A phenylalanine at the very end of the target chain lay against a cluster of aromatic side chains on the starting nanobody. The target was an Lsr2-like DNA bridging protein, or possibly one domain of it. All structures and outcomes described here came from comparing computed models, and none was measured.

Target sequence: MADKLWEVSGTFVRNGAKREFNNVYSGKNADAAKSAAMKDYNTHVRAGYEKKVSYGKLSITKVEEWTKERARAFAKSKGF

Starting nanobody: EVQLVESGGGVVQPGGSLRLSCAASGFTLSNFFLYWYRQAAGIERELIASIRSPNFIDYVDSVKGRFTISRDNSENTMYLQMNSLRAEDTGLYYCAALGNSNFDYPGGEWLSYWGQGTLVTVSS

Modelled complex:
């Protein structure tokens, strides 16, 4: 079964400040997309150590399939 | 410096083929949504093809079956193979990229980059 795209949304902490995130990750299902988002975040945590950036708790609050229809609408909202 | 640079445009006869390239520098194309747009004189810019992954490709109906979008991450370059060209395909072709820096400060912001365009003229 081919991978799908998933919008993963939530919050994280950077240098003591709570931030929102949303991004699109590939995966067979929502759990795989969550894992991809966590892996991406952990890469930044490790790089931040060398750059004197502290990263705190990541909380994933939504995972939703990123369909072609949603991709078109989103691109239009960004001026594409 | 961040750039997208198109190349491969030119003059061809109807029925001919061209391959456009869009090379990125200053950032990595992987994980970006990538797009080809075209703009004919006096007409608004038209999205014609998009790609995020091999399983996430879209085309407008007027180019389906004739144009093929692809990317080569090892060359940090996107391509548009254009076959069976028609006079109405004439225009300035732009590549564009839309992506997210993810967790970097200011984190969660979507970034867009545009090329300057390459001219395609289909003329008998």
């Amino acid at each position: 079964m081919a991978d799908k795209l998933w919008e993963v949304s939530g919050t994280f902490v950077r240098n003591g400040a709570k931030r929102e995130f949303n991004n699109v990750y590939s995966g067979k299902n929502a759990d795989a997309a969550k894992s991809a988002a966590m892996k991406d975040y952990n890469t930044h945590v490790r790089a931040g150590y060398e750059k004197k950036v502290s990263y705190g708790k990541l909380s994933i609050t939504k995972v939703e399939e990123w369909t072609k229809e949603r991709a078109r609408a989103f691109a239009k909202s960004k001026g594409f | 410096e961040v750039q997208l640079v198109e190349s491969g445009g030119g003059v061809v006869q109807p029925g001919g083929s061209l391959r456009l390239s869009c090379a990125a520098s200053g950032f990595t194309l992987s994980n970006f949504f990538l797009y080809w747009y075209r703009q004919a004189a006096g007409i608004e810019r038209e999205l014609i093809a998009s790609i995020r992954s091999p399983n996430f490709i879209d085309y407008v109906d007027s180019v389906k079956g004739r144009f093929t979008i692809s990317r080569d991450n090892s060359e940090n370059t996107m391509y548009l193979q254009m076959n069976s060209l028609r006079a109405e395909d004439t225009g300035l072709y732009y590549c564009a990229a839309l992506g997210n820096s993810n967790f970097d400060y200011p984190g969660g912001e979507w970034l867009s980059y545009w090329g300057q365009g390459t001219l395609v003229t289909v003329s008998s």

Residues are numbered sequentially along each chain, without an antibody numbering scheme. Each variant was made from the best design so far and compared with it.

## Variant 1: positions 100, 103 and 105

Three CDR3 substitutions came together: Asn100 to Gln, Phe103 to Tyr and Tyr105 to Lys. Asn100 had contacted target Asn22 and Asn23, Phe103 had occupied a pocket including target Phe12, Phe21 and Tyr41, and Tyr105 had touched target Arg14. Predicted binding went down sharply. No reliable complex emerged, so the cause remained unresolved.

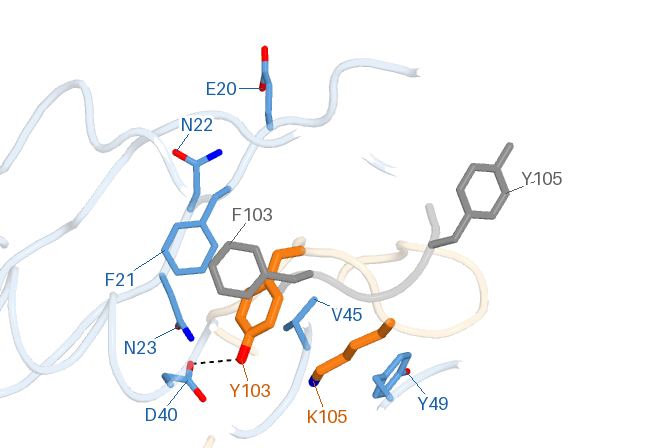
Phe103 to Tyr and Tyr105 to Lys, with old side chains gray, new ones orange, and target residues including Phe21, Asn23 and Asp40 blue. Here and below, any dashes link polar atoms that lie close in one sampled model; the text follows the consensus of the predictions, so the two can differ.

## Variant 2: position 98

Leu98 in CDR3, which lay against target Phe74, Ala75, Lys78 and Phe80, was changed to Gly. Grafting this onto the best design so far greatly loosened its predicted grip. The binder could not be placed with confidence, plausibly because glycine left this largely hydrophobic patch uncovered.

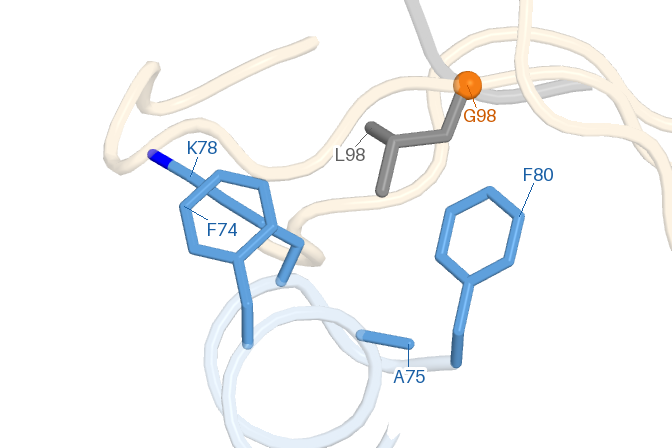
Leu98 to Gly, laid onto the earlier pose, with target Phe74, Ala75, Lys78 and Phe80.

## Variant 3: positions 52, 100 and 110

This variant combined Arg52 to His in CDR2 with Asn100 to Arg and Trp110 to Arg in CDR3. Arg52 and Asn100 had hydrogen-bonded to the target backbone at Val24 and Asn22, respectively, while Trp110 had touched target Val24 and Phe74. Once these were introduced, the modelled interaction strengthened, and all three were carried forward.

His52 met target Trp66 and Ala71, and Arg100 paired backbone to backbone with target Val24. Arg110 bonded to the backbone of target Asn22 while still touching Phe74. Better hydrogen bonding along this target strand may have helped, although this variant isolated no single substitution.

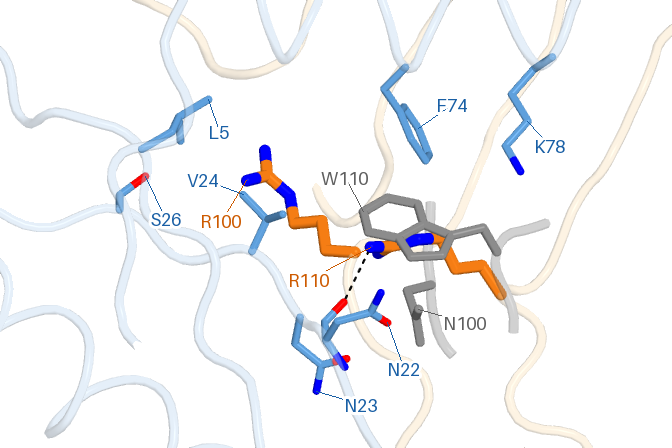
Trp110 to Arg and Asn100 to Arg, with target Asn22, Asn23, Val24 and Phe74.

## Variant 4: position 98

Leu98, now resting on target Phe74 and Lys78, was changed to Tyr. Taken alone, this substitution was predicted to make binding less tight. Tyrosine kept both contacts and added a hydrogen bond to the backbone of target Lys78, so its contacts did not explain the decline.

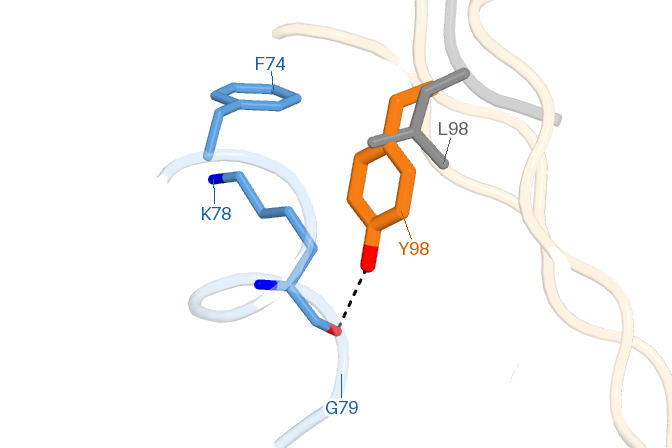
Leu98 to Tyr, with target Phe74, Lys78 and Gly79.

## Variant 5: position 58

Asp58 in CDR2, which formed a salt bridge with target Arg72, was changed to Gly. The computed verdict was much worse binding. No dependable arrangement of the two chains was found. Loss of the charge pair, greater backbone flexibility or both may have been responsible.

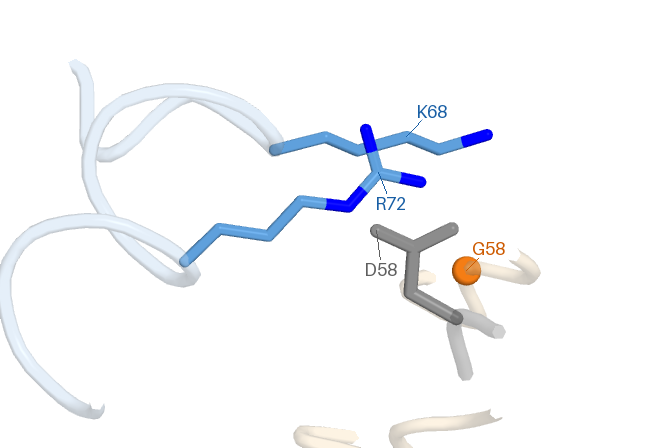
Asp58 to Gly, with target Lys68 and Arg72.

## Variant 6: position 107

Gly107 in CDR3, which had no persistent target contact, was changed to Asn. Expected binding went down. Asparagine likewise found no partner, while binder Ile57 lost its hydrogen bond to target Lys68 and binder Ser101 its packing against target Asn23. Glycine may have allowed a loop shape less accessible to asparagine.

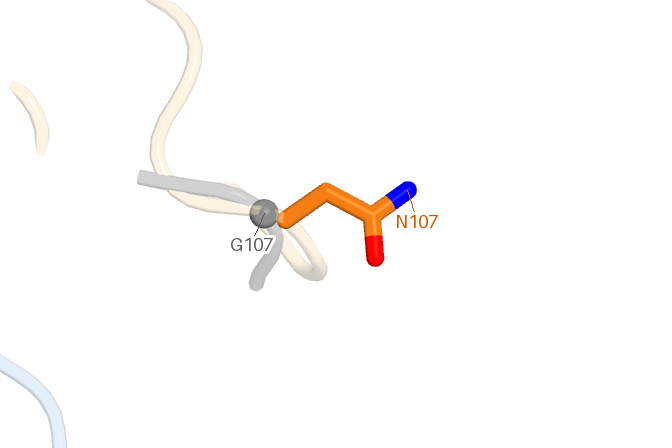
Gly107 to Asn, with no target residue near enough to be drawn.

## Variant 7: positions 56, 58 and 103

Phe56 to Ile, Asp58 to Arg and Phe103 to Trp were made together. Phe56 had touched target Leu5, Thr67, Lys68 and Ala71, Asp58 had paired with target Arg72, and Phe103 had filled the aromatic pocket. Adding them to the best design so far left its predicted grip about the same, and they were not retained.

Ile56 lay against target Leu5, Trp66 and Lys68, Trp103 kept the pocket contacts, and Arg58 sat beside target Arg72 despite their like charges. The salt bridge therefore seemed dispensable in this combination, although gains and losses could have cancelled.

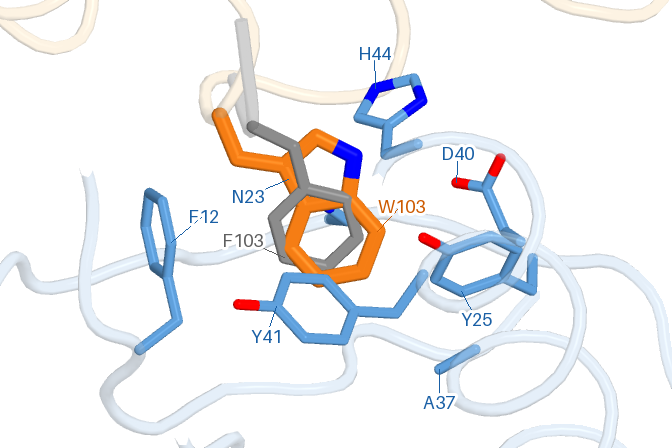
Phe103 to Trp, with target Phe12, Tyr25, Asp40, Tyr41 and His44.

## Variant 8: position 33

Phe33 in CDR1, nestled against target Val24, Trp66 and Phe74, was changed to Tyr. With the hydroxyl introduced, the modelled interaction weakened greatly. Tyr33 hydrogen-bonded to the backbone of target Val24 and no longer touched Trp66, while binder Arg100 lost its own bond to Val24. The hydroxyl may have competed with that backbone pairing.

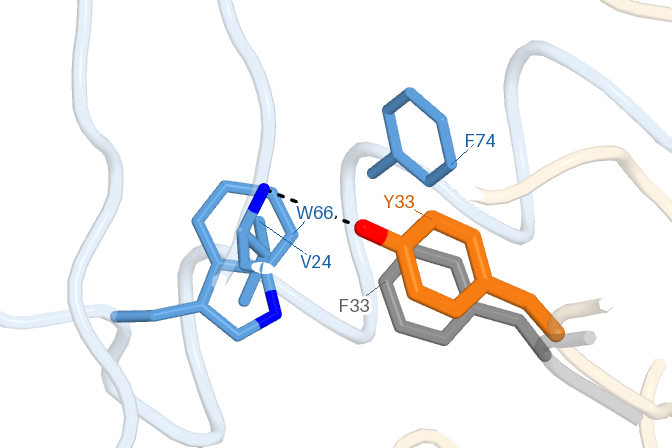
Phe33 to Tyr, with target Val24, Trp66 and Phe74.

## Variant 9: position 56

Phe56 in CDR2, which touched target Leu5, Thr67, Lys68 and Ala71, was changed to Trp. This variant was predicted to bind far less tightly than the best design so far. Tryptophan reached only target Leu5, and neighbouring binder Ile57 lost its backbone bond to target Lys68. The larger ring probably fitted poorly, and a new salt bridge from binder Arg110 to target Glu7 did not compensate.

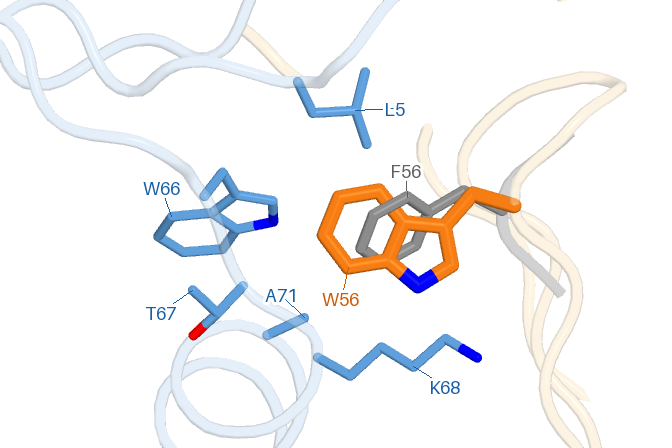
Phe56 to Trp, with target Leu5, Trp66, Thr67, Lys68 and Ala71.

## Variant 10: position 104

Asp104 in CDR3, hydrogen-bonded to target His44 and Tyr55, was changed to Leu. The prediction was far worse binding. Leucine still touched His44 but made neither bond, and binder Ser101 lost contacts with target Asn23 and Asp40. This suggested that the pocket's rim suited a polar side chain.

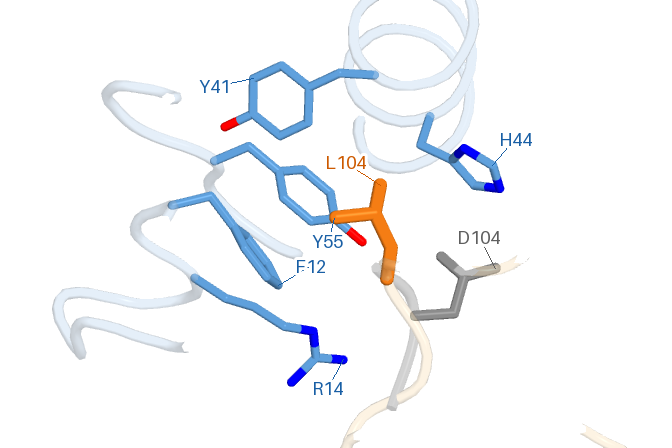
Asp104 to Leu, with target Arg14, Tyr41, His44 and Tyr55.

## Variant 11: position 98

Leu98, in contact with target Phe74 and Lys78, was changed to Asp. Computed binding went down. Aspartate formed a salt bridge with target Lys78, but binder Phe33 lost contact with target Phe74. The cost of placing a charge against an aromatic surface may have outweighed the new pairing.

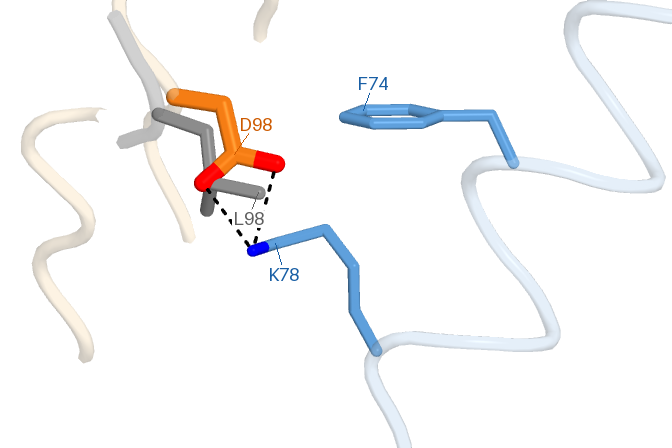
Leu98 to Asp, with target Phe74 and Lys78.

## Variant 12: positions 57, 102 and 104

This variant joined Ile57 to Glu, Asn102 to Arg and Asp104 to Asn. The backbones of Ile57 and Asn102 had bonded to target Lys68 and Asn23, respectively, and Asp104 had bonded to target His44 and Tyr55. Grafting in all three severely loosened the predicted grip. Without a trustworthy model of the complex, the loss could not be traced to any one of them.

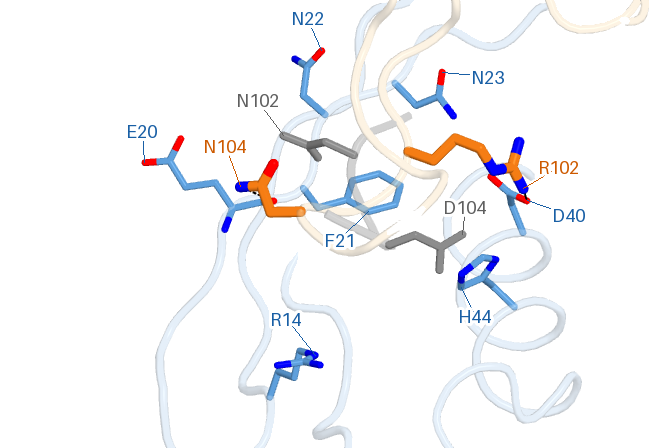
Asn102 to Arg and Asp104 to Asn, with target Arg14, Phe21, Asn23 and His44.

## Variant 13: position 111

Leu111 in CDR3, which made no lasting contact with the target, was changed to Lys. Once lysine was introduced, the predicted interaction strengthened, and the substitution was kept. Lys111 did not engage the target either, and binder Ser101 lost a hydrogen bond to target Asp40. The contacts offered no explanation for the gain.

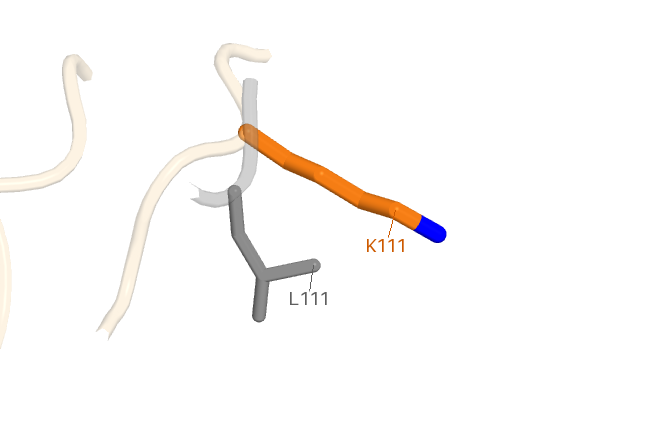
Leu111 to Lys, with no target residue near enough to be drawn.

## Variant 14: positions 35, 103 and 105

Tyr35 to Leu in CDR1 accompanied Phe103 to Lys and Tyr105 to Leu. In the best design so far, Tyr35 touched target Ala75 and Phe80, Phe103 touched only target Phe21, and Tyr105 had no consistent partner. Taken together, the substitutions were expected to make binding much less tight.

The binder shifted, with Leu35 only grazing target Ala75, Lys103 disengaged, and Leu105 against target Phe12, Phe21 and Tyr41. Binder Phe33 also lost its former partners. The pocket apparently preferred a hydrophobic occupant to lysine, although the individual effects were not separable.

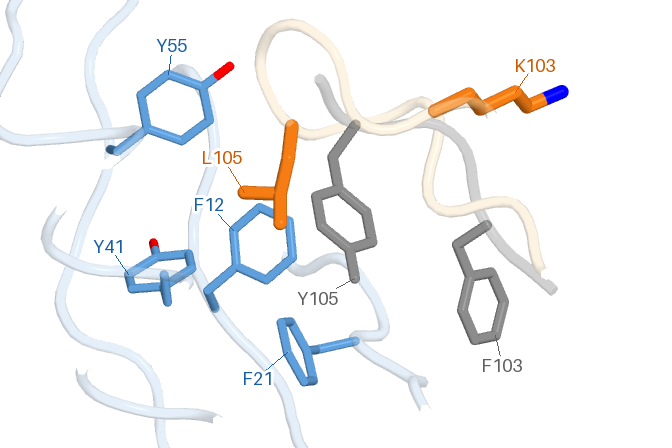
Phe103 to Lys and Tyr105 to Leu, with the old binder laid onto the new pose beside target Phe12, Phe21, Tyr41 and Tyr55.

## Variant 15: position 98

Leu98 to Tyr was tried with Lys111 present, where the leucine touched target Phe74, Lys78 and Phe80. The modelled verdict was worse binding. Tyr98 hydrogen-bonded to target Lys78 but missed Phe80, which also lost contact with binder Tyr35 and Tyr37. The bulkier ring may have disturbed the fit around the target's tail.

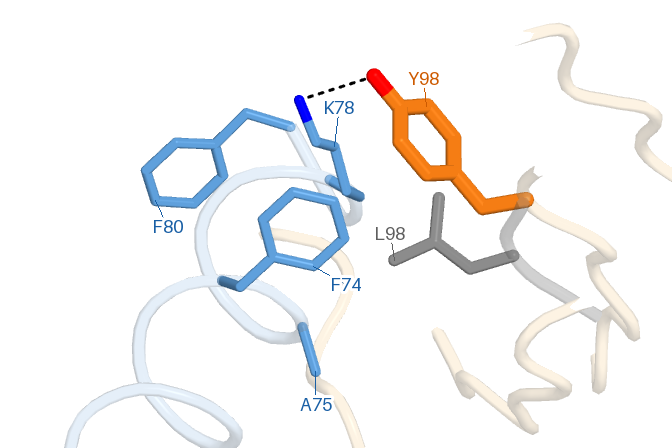
Leu98 to Tyr, with target Phe74, Ala75, Lys78 and Phe80.

## Variant 16: position 105

Tyr105 in CDR3, still without a regular target partner, was changed to Ser. Predicted binding went up, and the substitution was carried forward. The Ser105 backbone bonded to target Arg19, binder Asn102 to the backbone of target Glu20, and the binder Phe103 backbone to target Tyr55. Removing an idle ring probably let the loop settle against the target.

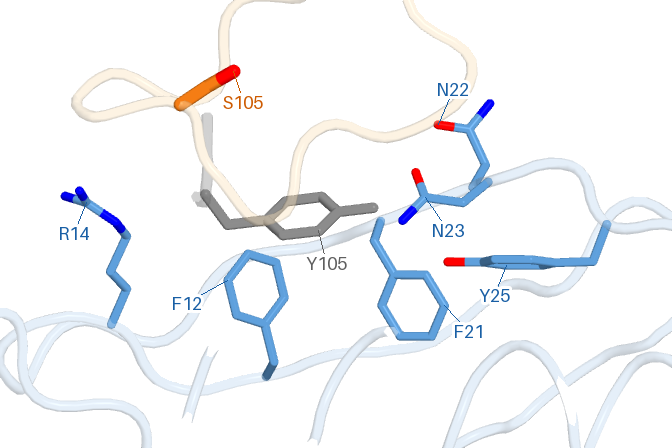
Tyr105 to Ser, with target Phe12, Arg14, Phe21 and Asn23.

## Variant 17: position 110

Arg110 was changed back to Trp. The arginine had hydrogen-bonded to both the backbone and side chain of target Asn22, touched target Phe74 and lain near the like-charged target Lys78. Restoring tryptophan greatly loosened the computed grip. Trp110 merely rested against Asn22, and binder Phe33 lost contact with target Trp66. Arginine's hydrogen bonds thus appeared valuable, at least in this background.

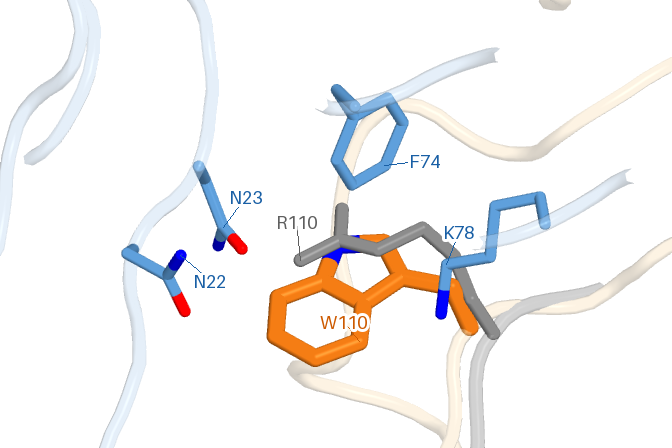
Arg110 to Trp, with target Asn22, Asn23, Phe74 and Lys78.

## The resulting design and the target's preferences

The best design overall was variant 16, which carried Arg52 to His, Asn100 to Arg, Tyr105 to Ser, Trp110 to Arg and Leu111 to Lys. It was predicted to bind far better than the starting nanobody, with moderate confidence in the modelled interface.

Final sequence: EVQLVESGGGVVQPGGSLRLSCAASGFTLSNFFLYWYRQAAGIERELIASIHSPNFIDYVDSVKGRFTISRDNSENTMYLQMNSLRAEDTGLYYCAALGRSNFDSPGGERKSYWGQGTLVTVSS

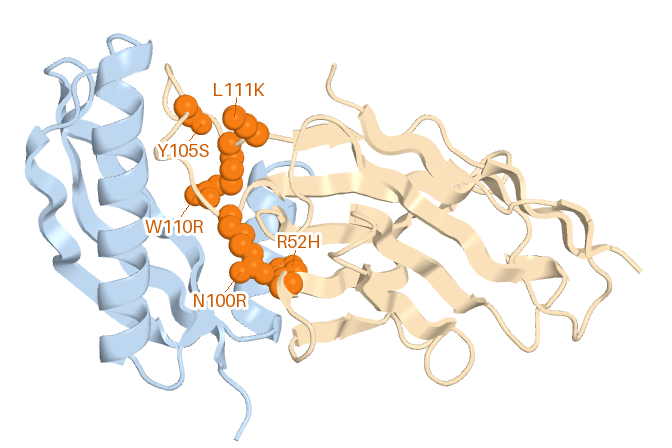
The whole final complex, with the target pale blue, the binder pale orange and side chains that differ from the start as orange spheres.

The predictions favored closely fitted hydrophobic side chains on the binder: Phe33 against target Val24, Trp66 and Phe74, Phe56 between target Leu5 and Ala71, and Leu98 beside target Phe74 and Phe80. Binder Tyr35, Tyr37 and Trp114 completed the seat for that terminal phenylalanine, while binder Phe103 filled the aromatic pocket. Ile56 and Trp103 were tolerated, but were tested only in combination.

Around these anchors, the models favored polar binder residues, notably Arg110 at target Asn22 and Asp104 beside target His44, along with backbone hydrogen bonds between CDR3 and the target strand from Arg19 to Val24. They also preferred small residues at binder positions 105 and 107, and lysine over leucine at 111. His52 and Arg100 belonged to a successful combination but were never assessed alone.

The predictions argued against glycine at binder positions 58 or 98, a hydroxyl on the ring at 33, tryptophan at 56 or 110, and leucine at 104. They also disfavored trading Leu98 for tyrosine or aspartate, even when the exchange added a hydrogen bond or salt bridge.